Nanobody mutations against a glutaredoxin domain-containing protein

Target, a glutaredoxin domain-containing protein from saccharomyceta (possibly one domain of it): MRVRILAVFSKSTCPYCRAAKSLLREKGASFHVVELDQVANVIDDGPEIQAALAELTGQRTVPNIFINKKHIGGNSDLQAKKKELPDLLKEAGAV

Starting nanobody (VHH): EVQLVESGGGLVQAGGSLRLSCVASGIDFDPLFLAWYRQPPGNERDWVATILIDVERYADSVKGRFTVSRDNAKNTLYLQMNSLEPEDTATYYCWDLLNGIWGQGTLVTVSS

Here is the predicted structure of the unmutated complex.
């Protein structure tokens, strides 16, 4: 499936990350998950990725969510967009 | 099938420069979150640089000497390496973080 970037930057122990992923799954979305506590093969990858995200978006916290190359925000921002989400996901090719 | 292919490695004298390329094939490559890593002989893979959309971040050991860039029309990520030191000797890999894909690596040897 081609996806125009639907990505959740996450940590595996984070309840808000689970909530965001659950909403996206409920809507039938295909999305990338990057678990910052489990990335690549070096212990420092997570912090460097978080620093890059903070510089790009102003948000260091997880979940850190992008749909169609646009920064959505965290779980509360995603939940607030619940009514718009089906259209956003279609535009992103995620459904 | 998705592949990343690095090239441009070789033998270079200390103080020299090389430009590495990472070309994606087999998919519609949208290089939004990409990275360069390197593995020195006998050591673990180390992070070198990350490019996320318009943000570039670098390991302290390469800041001011290495620059990432990309050409989306050619599905290519670049690493410009200047002022090379013997400690930069390593196999260099590109990484597509979202798809979880490594390239095969390209060897850079910097002689004193």
């Amino acid at each position: 499936m081609r996806v125009r970037i639907l990505a959740v930057f996450s940590k595996s122990t984070c309840p808000y990350c689970r909530a965001a992923k659950s909403l996206l799954r409920e809507k039938g979305a295909s999305f990338h998950v990057v678990e910052l506590d489990q990335v690549a093969n070096v212990i420092d990858d997570g912090p460097e990725i978080q620093a890059a995200l903070a510089e790009l978006t102003g948000q260091r916290t997880v979940p850190n969510i992008f749909i169609n190359k646009k920064h959505i925000g965290g779980n509360s921002d995603l939940q607030a967009k619940k009514k718009e989400l089906p259209d956003l996901l279609k535009e992103a090719g995620a459904v | 099938e998705v592949q990343l292919v690095e090239s441009g490695g070789g033998l270079v004298q200390a103080g020299g420069s090389l430009r590495l390329s990472c070309v994606a094939s087999g998919i519609d490559f949208d290089p939004l979150f990409l990275a360069w890593y390197r593995q020195p002989p006998g050591n673990e893979r180390d992070w070198v640089a990350t490019i996320l959309i318009d943000v570039e971040r670098y390991a302290d050991s390469v800041k001011g000497r290495f620059t990432v860039s990309r050409d989306n029309a050619k599905n290519t990520l670049y690493l410009q390496m200047n002022s090379l030191e013997p400690e930069d000797t390593a196999t260099y890999y590109c990484w597509d973080l979202l798809n979880g894909i490594w390239g095969q690596g390209t060897l850079v040897t910097v002689s004193s």

The site spanned helices, strands and loops of the target. On the helices, binder L52, I53 and V55 of CDR2 covered target A52, L53 and L56, while binder R57 formed salt bridges with target E48 and E55. Framework residues Y37 and W47 met target D45 and E48. In CDR3, L97 lay against target F9, V34 and I49, and L98 against target I5 and H32. In CDR1, D28, D30 and L32 reached target loop residues R2, I5 and K69.

Numbering runs sequentially along each chain and follows no antibody scheme. All structures and binding effects were computed rather than measured, and may be mistaken.

Step 1. For binding to the target, L52M with R57E was predicted to be strongly detrimental. Binder L52 had rested on target A52 and L53, and R57 had paired with target E48 and E55, but the variant could not be placed reliably. A glutamate facing those acids would probably be repelled, although the methionine may also have contributed. The starting design remained the incumbent.

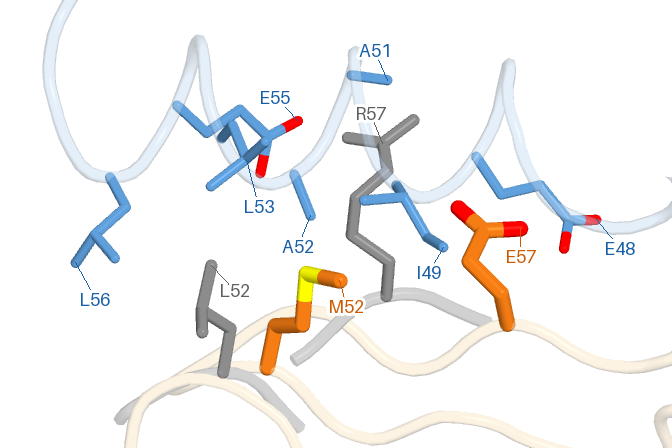
L52M and R57E, with old side chains in gray and new ones in orange, beside target E48, A52, L53 and E55 in blue. In every panel, a dashed line is a polar contact in that particular model; the text counts only contacts that most of the models share.

Step 2. With D28T, F33R, V55W and R57K, the binder was modelled to bind much less readily. No dependable complex emerged. Binder V55 had fitted against target A52, E55 and L56, where tryptophan may have been too bulky. Lysine kept the charge at 57 but lacked arginine's broad hydrogen-bonding group. Neither effect was isolated, and the set was dropped.

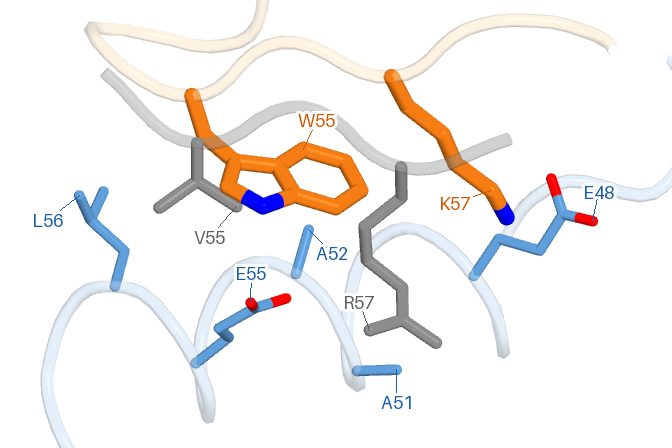
V55W and R57K near target E48, A52, E55 and L56.

Step 3. Against the target, the L52Y, L97P variant was predicted to perform far worse than the incumbent. Both leucines had occupied hydrophobic patches, and without them the binding mode was uncertain. Tyrosine may have crowded target A52 and L53, while proline could have distorted CDR3. Neither was kept.

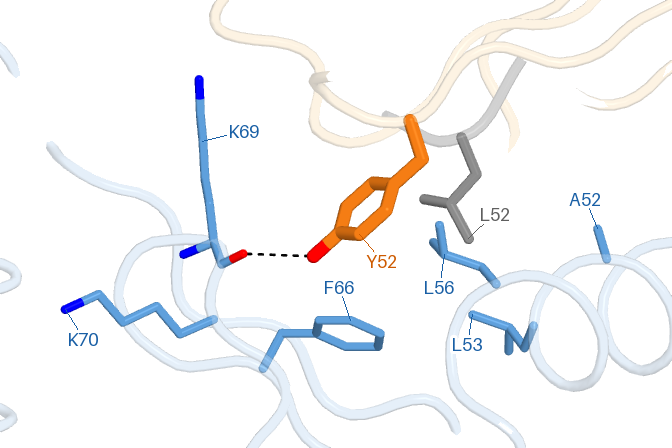
L52Y beside target A52, L53, L56 and F66.

Step 4. The combination D30E, F33W, R57F and L97N was computed to be very harmful to binding. It gave no trustworthy pose and was discarded. Phenylalanine could not reproduce the salt bridges of binder R57, and asparagine put a polar amide where L97 had met target F9, V34 and I49. Either loss was a plausible cause.

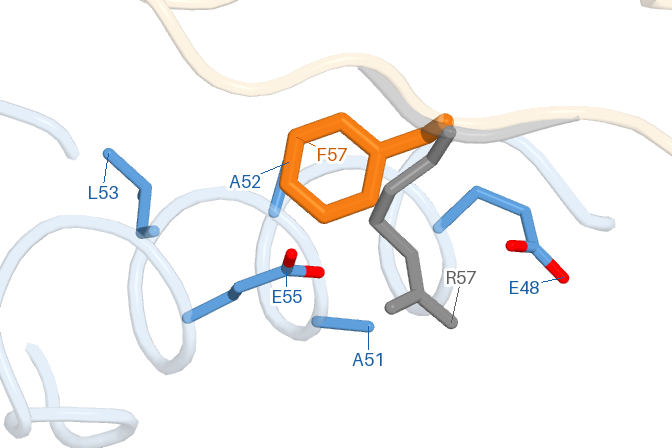
R57F near target E48, A51, A52 and E55, with the variant laid onto the earlier design's pose.

Step 5. Carrying L52Y, I53E, V55Y and L98M, the binder was expected to engage the target far less readily. Its placement was unresolved. The CDR2 mutations put large rings and a charge where compact aliphatic side chains had covered target A52, L53 and L56, probably a poor match. The effect of methionine near target I5 and H32 could not be separated, and the incumbent stood.

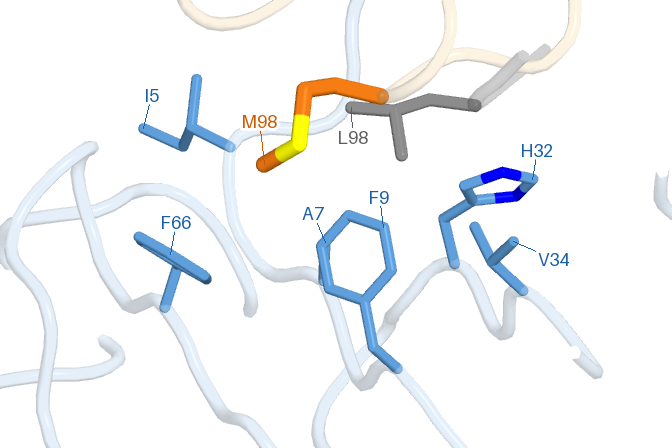
L98M among target I5, A7, F9 and H32.

Step 6. The D28N variant performed on par with the incumbent in predicted binding. Aspartate and asparagine both lay against target R2, which suggested that the negative charge at binder position 28 contributed little despite the nearby arginine. D28 was retained.

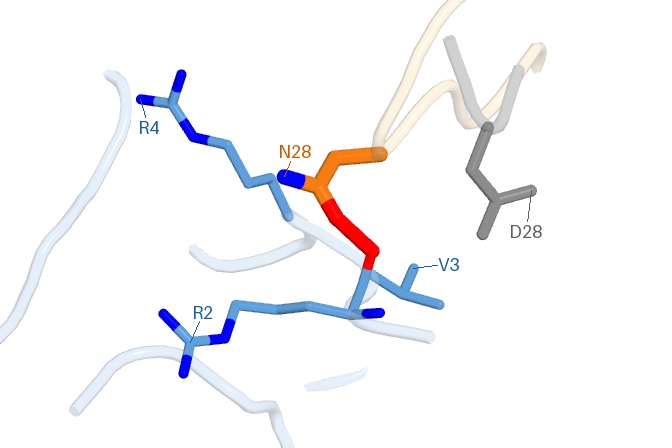
D28N beside target R2, V3 and R4, with the old binder laid onto the new pose.

Step 7. For binding to the target, F29E was predicted to be beneficial. Binder F29 had made no consistent contact, whereas E29 leaned on target H32 and hydrogen-bonded to it. The gain belonged to this mutation alone, and probably came from giving the histidine a polar partner. The F29E design became the incumbent.

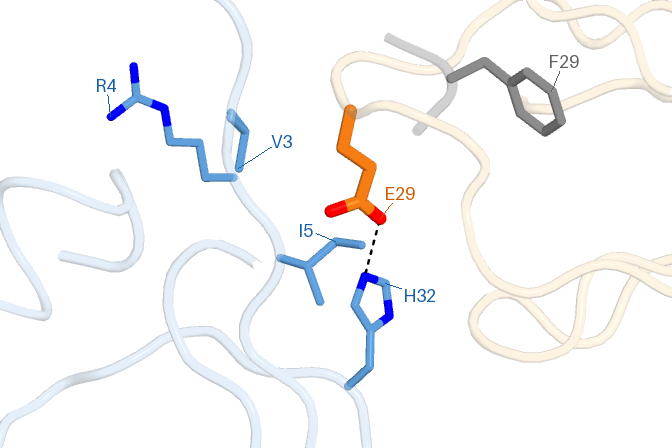
F29E near target V3, I5 and H32, with the old binder laid onto the new pose.

Step 8. After D28T, I53L, V55G and N99Y, modelled binding was much poorer. In the incumbent, binder D28 had shared a backbone hydrogen bond with target V3, I53 had touched target L56 and F66, and V55 had covered target E55 and L56. The variant had no credible pose and was set aside. Glycine at 55 may have cost packing and loosened CDR2, though the other mutations could share the blame.

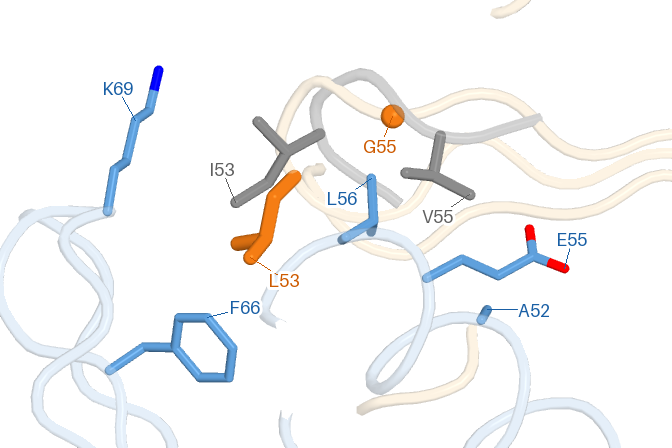
I53L and V55G beside target E55, L56 and F66.

Step 9. Against the target, the W95F, G100Q variant was predicted to perform better than the incumbent. Binder position 95 made no lasting contact in either form, and Q100 only grazed target V34. Elsewhere, binder W47 gained contact with target D45 and V55 with target A52, while binder L97 lost target F9 and V34, and W102 lost target N41. These exchanges did not clearly explain the gain. Both mutations were carried forward with F29E.

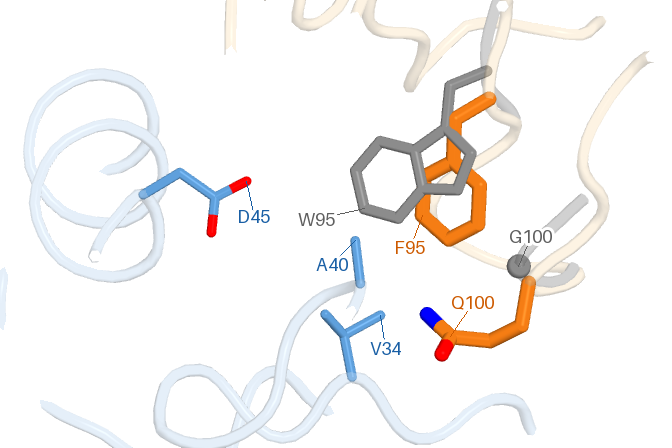
W95F and G100Q with target V34, A40 and D45.

Step 10. For binding, F33Y was computed to be detrimental. Binder F33 by now sat against target I5 and F9, and tyrosine kept the same partners. The added hydroxyl was probably costly to bury in such nonpolar surroundings. Phenylalanine stayed.

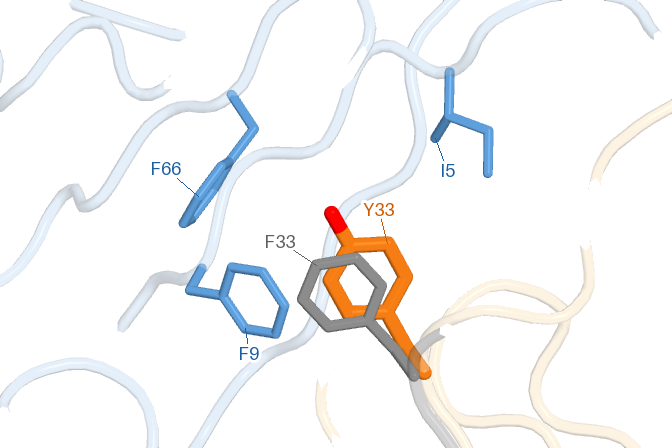
F33Y against target I5, F9 and F66.

Step 11. With D28N, L52F, L98G and N99L, the binder was predicted to bind far less readily. Binder L98 had filled the patch formed by target I5, A7, F9 and H32, and glycine preserved only the backbone hydrogen bond to H32. The vacated patch was a likely cause. Binder F52 additionally reached target I49, but W47 and V55 lost the contacts gained in step 9. The incumbent was unchanged.

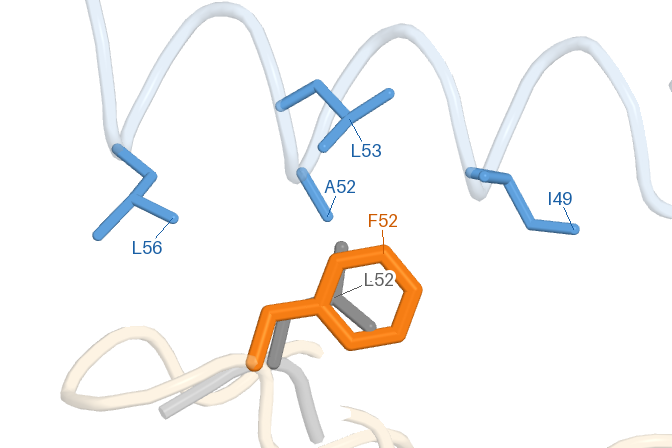
L52F beside target I49, A52, L53 and L56.

Step 12. The E29N, L98S variant fell far below the incumbent in modelled binding. Binder N29 gave up the glutamate's hydrogen bond to target H32 and its contact with I5, merely brushing R2. Binder S98 touched H32 alone, leaving target I5, A7 and F9. Both replacements appeared too short for their former partners, and a new hydrogen bond from binder N99 to target H32 did not compensate. The pair was dropped.

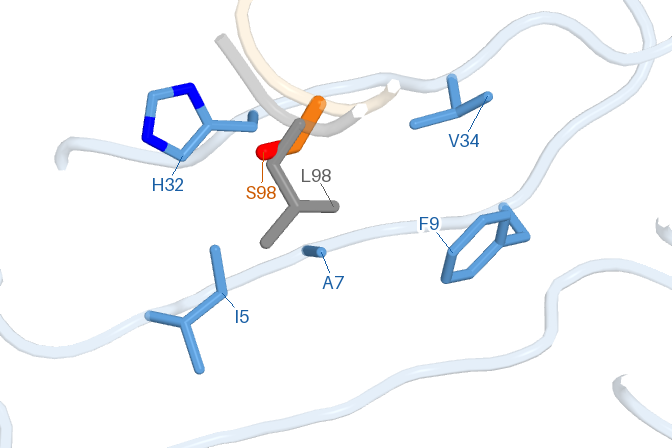
L98S among target I5, A7, F9 and H32.

Step 13. Together, E29D, R57Y, L98Y and N99G were predicted to be severely detrimental. No reliable arrangement was found, and none of them was kept. The set shortened the acid that had reached target H32, removed the charge facing target E48 and E55, and enlarged the side chain over target I5 and F9. Any of these might have disrupted the interface.

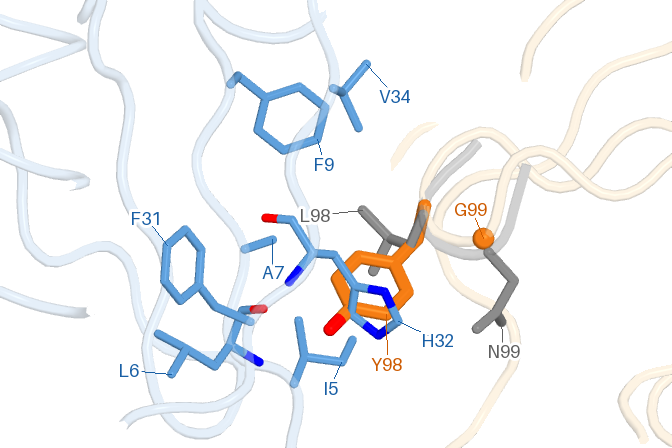
L98Y and N99G near target I5, F9 and H32, with the variant laid onto the earlier design's pose.

Step 14. Given L32P, the binder was expected to bind about as before. Binder L32 had contacted target I5 and K69, and proline kept only I5. Binder E29 and F33 also slipped off I5, while D28 gained target R2. This part of CDR1 seemed to tolerate some rearrangement, but the incumbent kept L32.

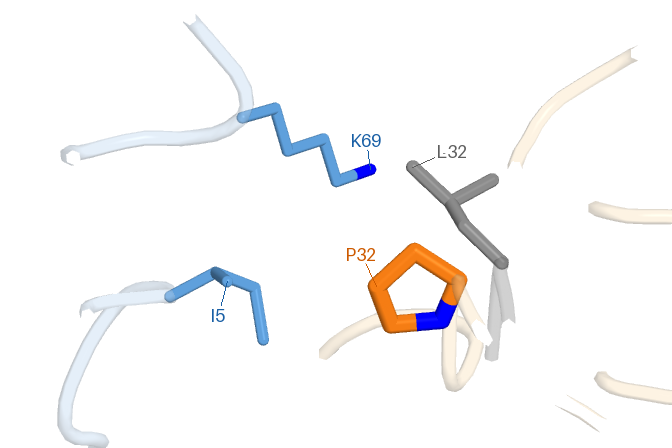
L32P beside target I5 and K69.

Step 15. Against the target, the I27Y, P31E, L98Y, Q100W variant was computed to perform far worse than the incumbent. Binder Y98 met target R4, I5, A7 and K69 and hydrogen-bonded to the backbone of I5 and L6, while binder W100 spread over target H32, V34 and V39. However, the pose shifted, and binder D30 lost its salt bridge to target K69. The larger rings may have gained their contacts by displacing a better fit. The set was discarded.

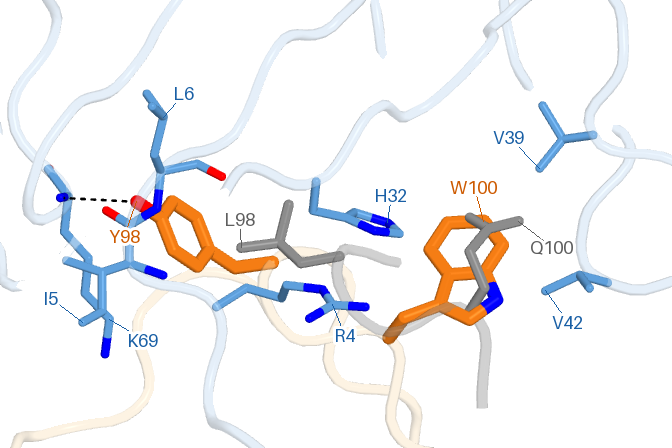
L98Y and Q100W with target R4, I5, L6, H32, V39 and K69.

Step 16. For predicted binding, D28K, T50A, L97F and L98Y were strongly detrimental. Binder K28 lost the backbone hydrogen bond to target V3 and only skimmed M1 and R2, perhaps repelled by the arginine. Binder F97 added target V34, but Y98 no longer reached target A7 and F9, suggesting that a flat ring fitted there less well than branched leucine. The incumbent held.

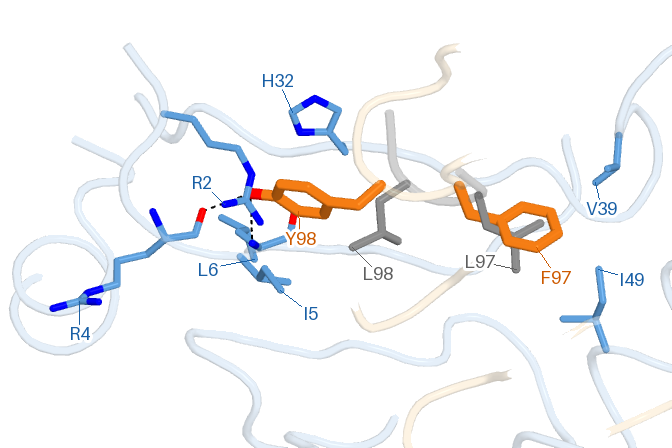
L98Y and L97F near target I5, H32, V39 and I49.

Step 17. With D30E, L34M, I53L and L97I, the binder was predicted to bind the target more readily. Binder E30 kept the salt bridge to target K69, though the one to R2 became a packing contact. Binder I97 held target I49 and added V34, binder L53 stayed on target L56, and M34 made no persistent contact. Binder R57 gained packing against target E55, while E29, W47 and V55 lost packing against target I5, D45 and A52, respectively. These conservative changes may have refined the fit, but none could be credited alone. The variant became the incumbent.

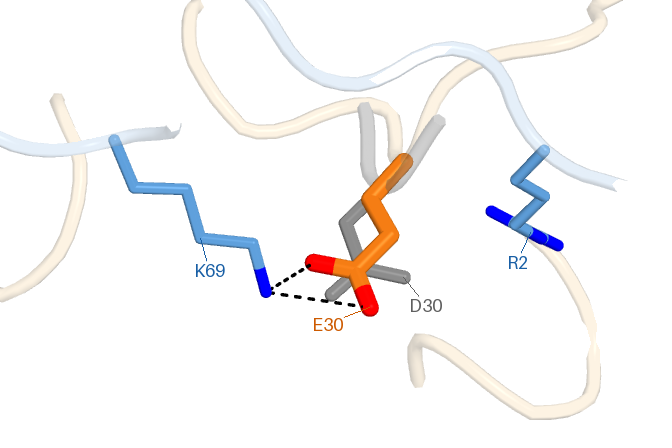
D30E with target R2 and K69.

The best design came from step 17. It carried F29E, D30E, L34M, I53L, W95F, L97I and G100Q, and its predicted binding was far better than that of the start, with a confidently modelled interface.

Final nanobody: EVQLVESGGGLVQAGGSLRLSCVASGIDEEPLFMAWYRQPPGNERDWVATILLDVERYADSVKGRFTVSRDNAKNTLYLQMNSLEPEDTATYYCFDILNQIWGQGTLVTVSS

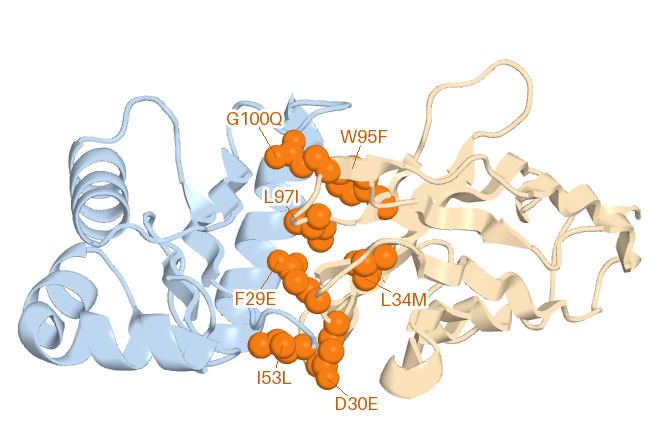
The whole final complex, with the target in pale blue, the binder in pale orange and side chains that differ from the start as orange spheres.

The predictions favored medium-sized aliphatic side chains on the target's hydrophobic patches: binder L98 over target I5, A7, F9 and H32, isoleucine or leucine at 97 against target I49, and binder L52, V55 and leucine or isoleucine at 53 along the helix bearing target A52 and L56. Beside target I5 and F9, they preferred phenylalanine to tyrosine at binder position 33.

Around that core, they favored complementary polar groups: binder E29 to hydrogen-bond with target H32, an acid at 30 for target K69, and R57 for target E48 and E55. Only F29E was shown to help on its own. The binder backbone at 28 paired with target V3, and the framework contacts of Y37 and W47 with target D45 and E48 were present at both start and finish, though those residues were never mutated.

The predictions disfavored shrinking L98 or replacing it with tyrosine, putting aromatic rings at 52 or 55, and substituting R57. Those changes always came with other mutations, so each warning rested on a recurring pattern. Extra bulk sometimes added contacts while predicted binding fell, and the favored binder kept a compact nonpolar center with matching charges at its edges.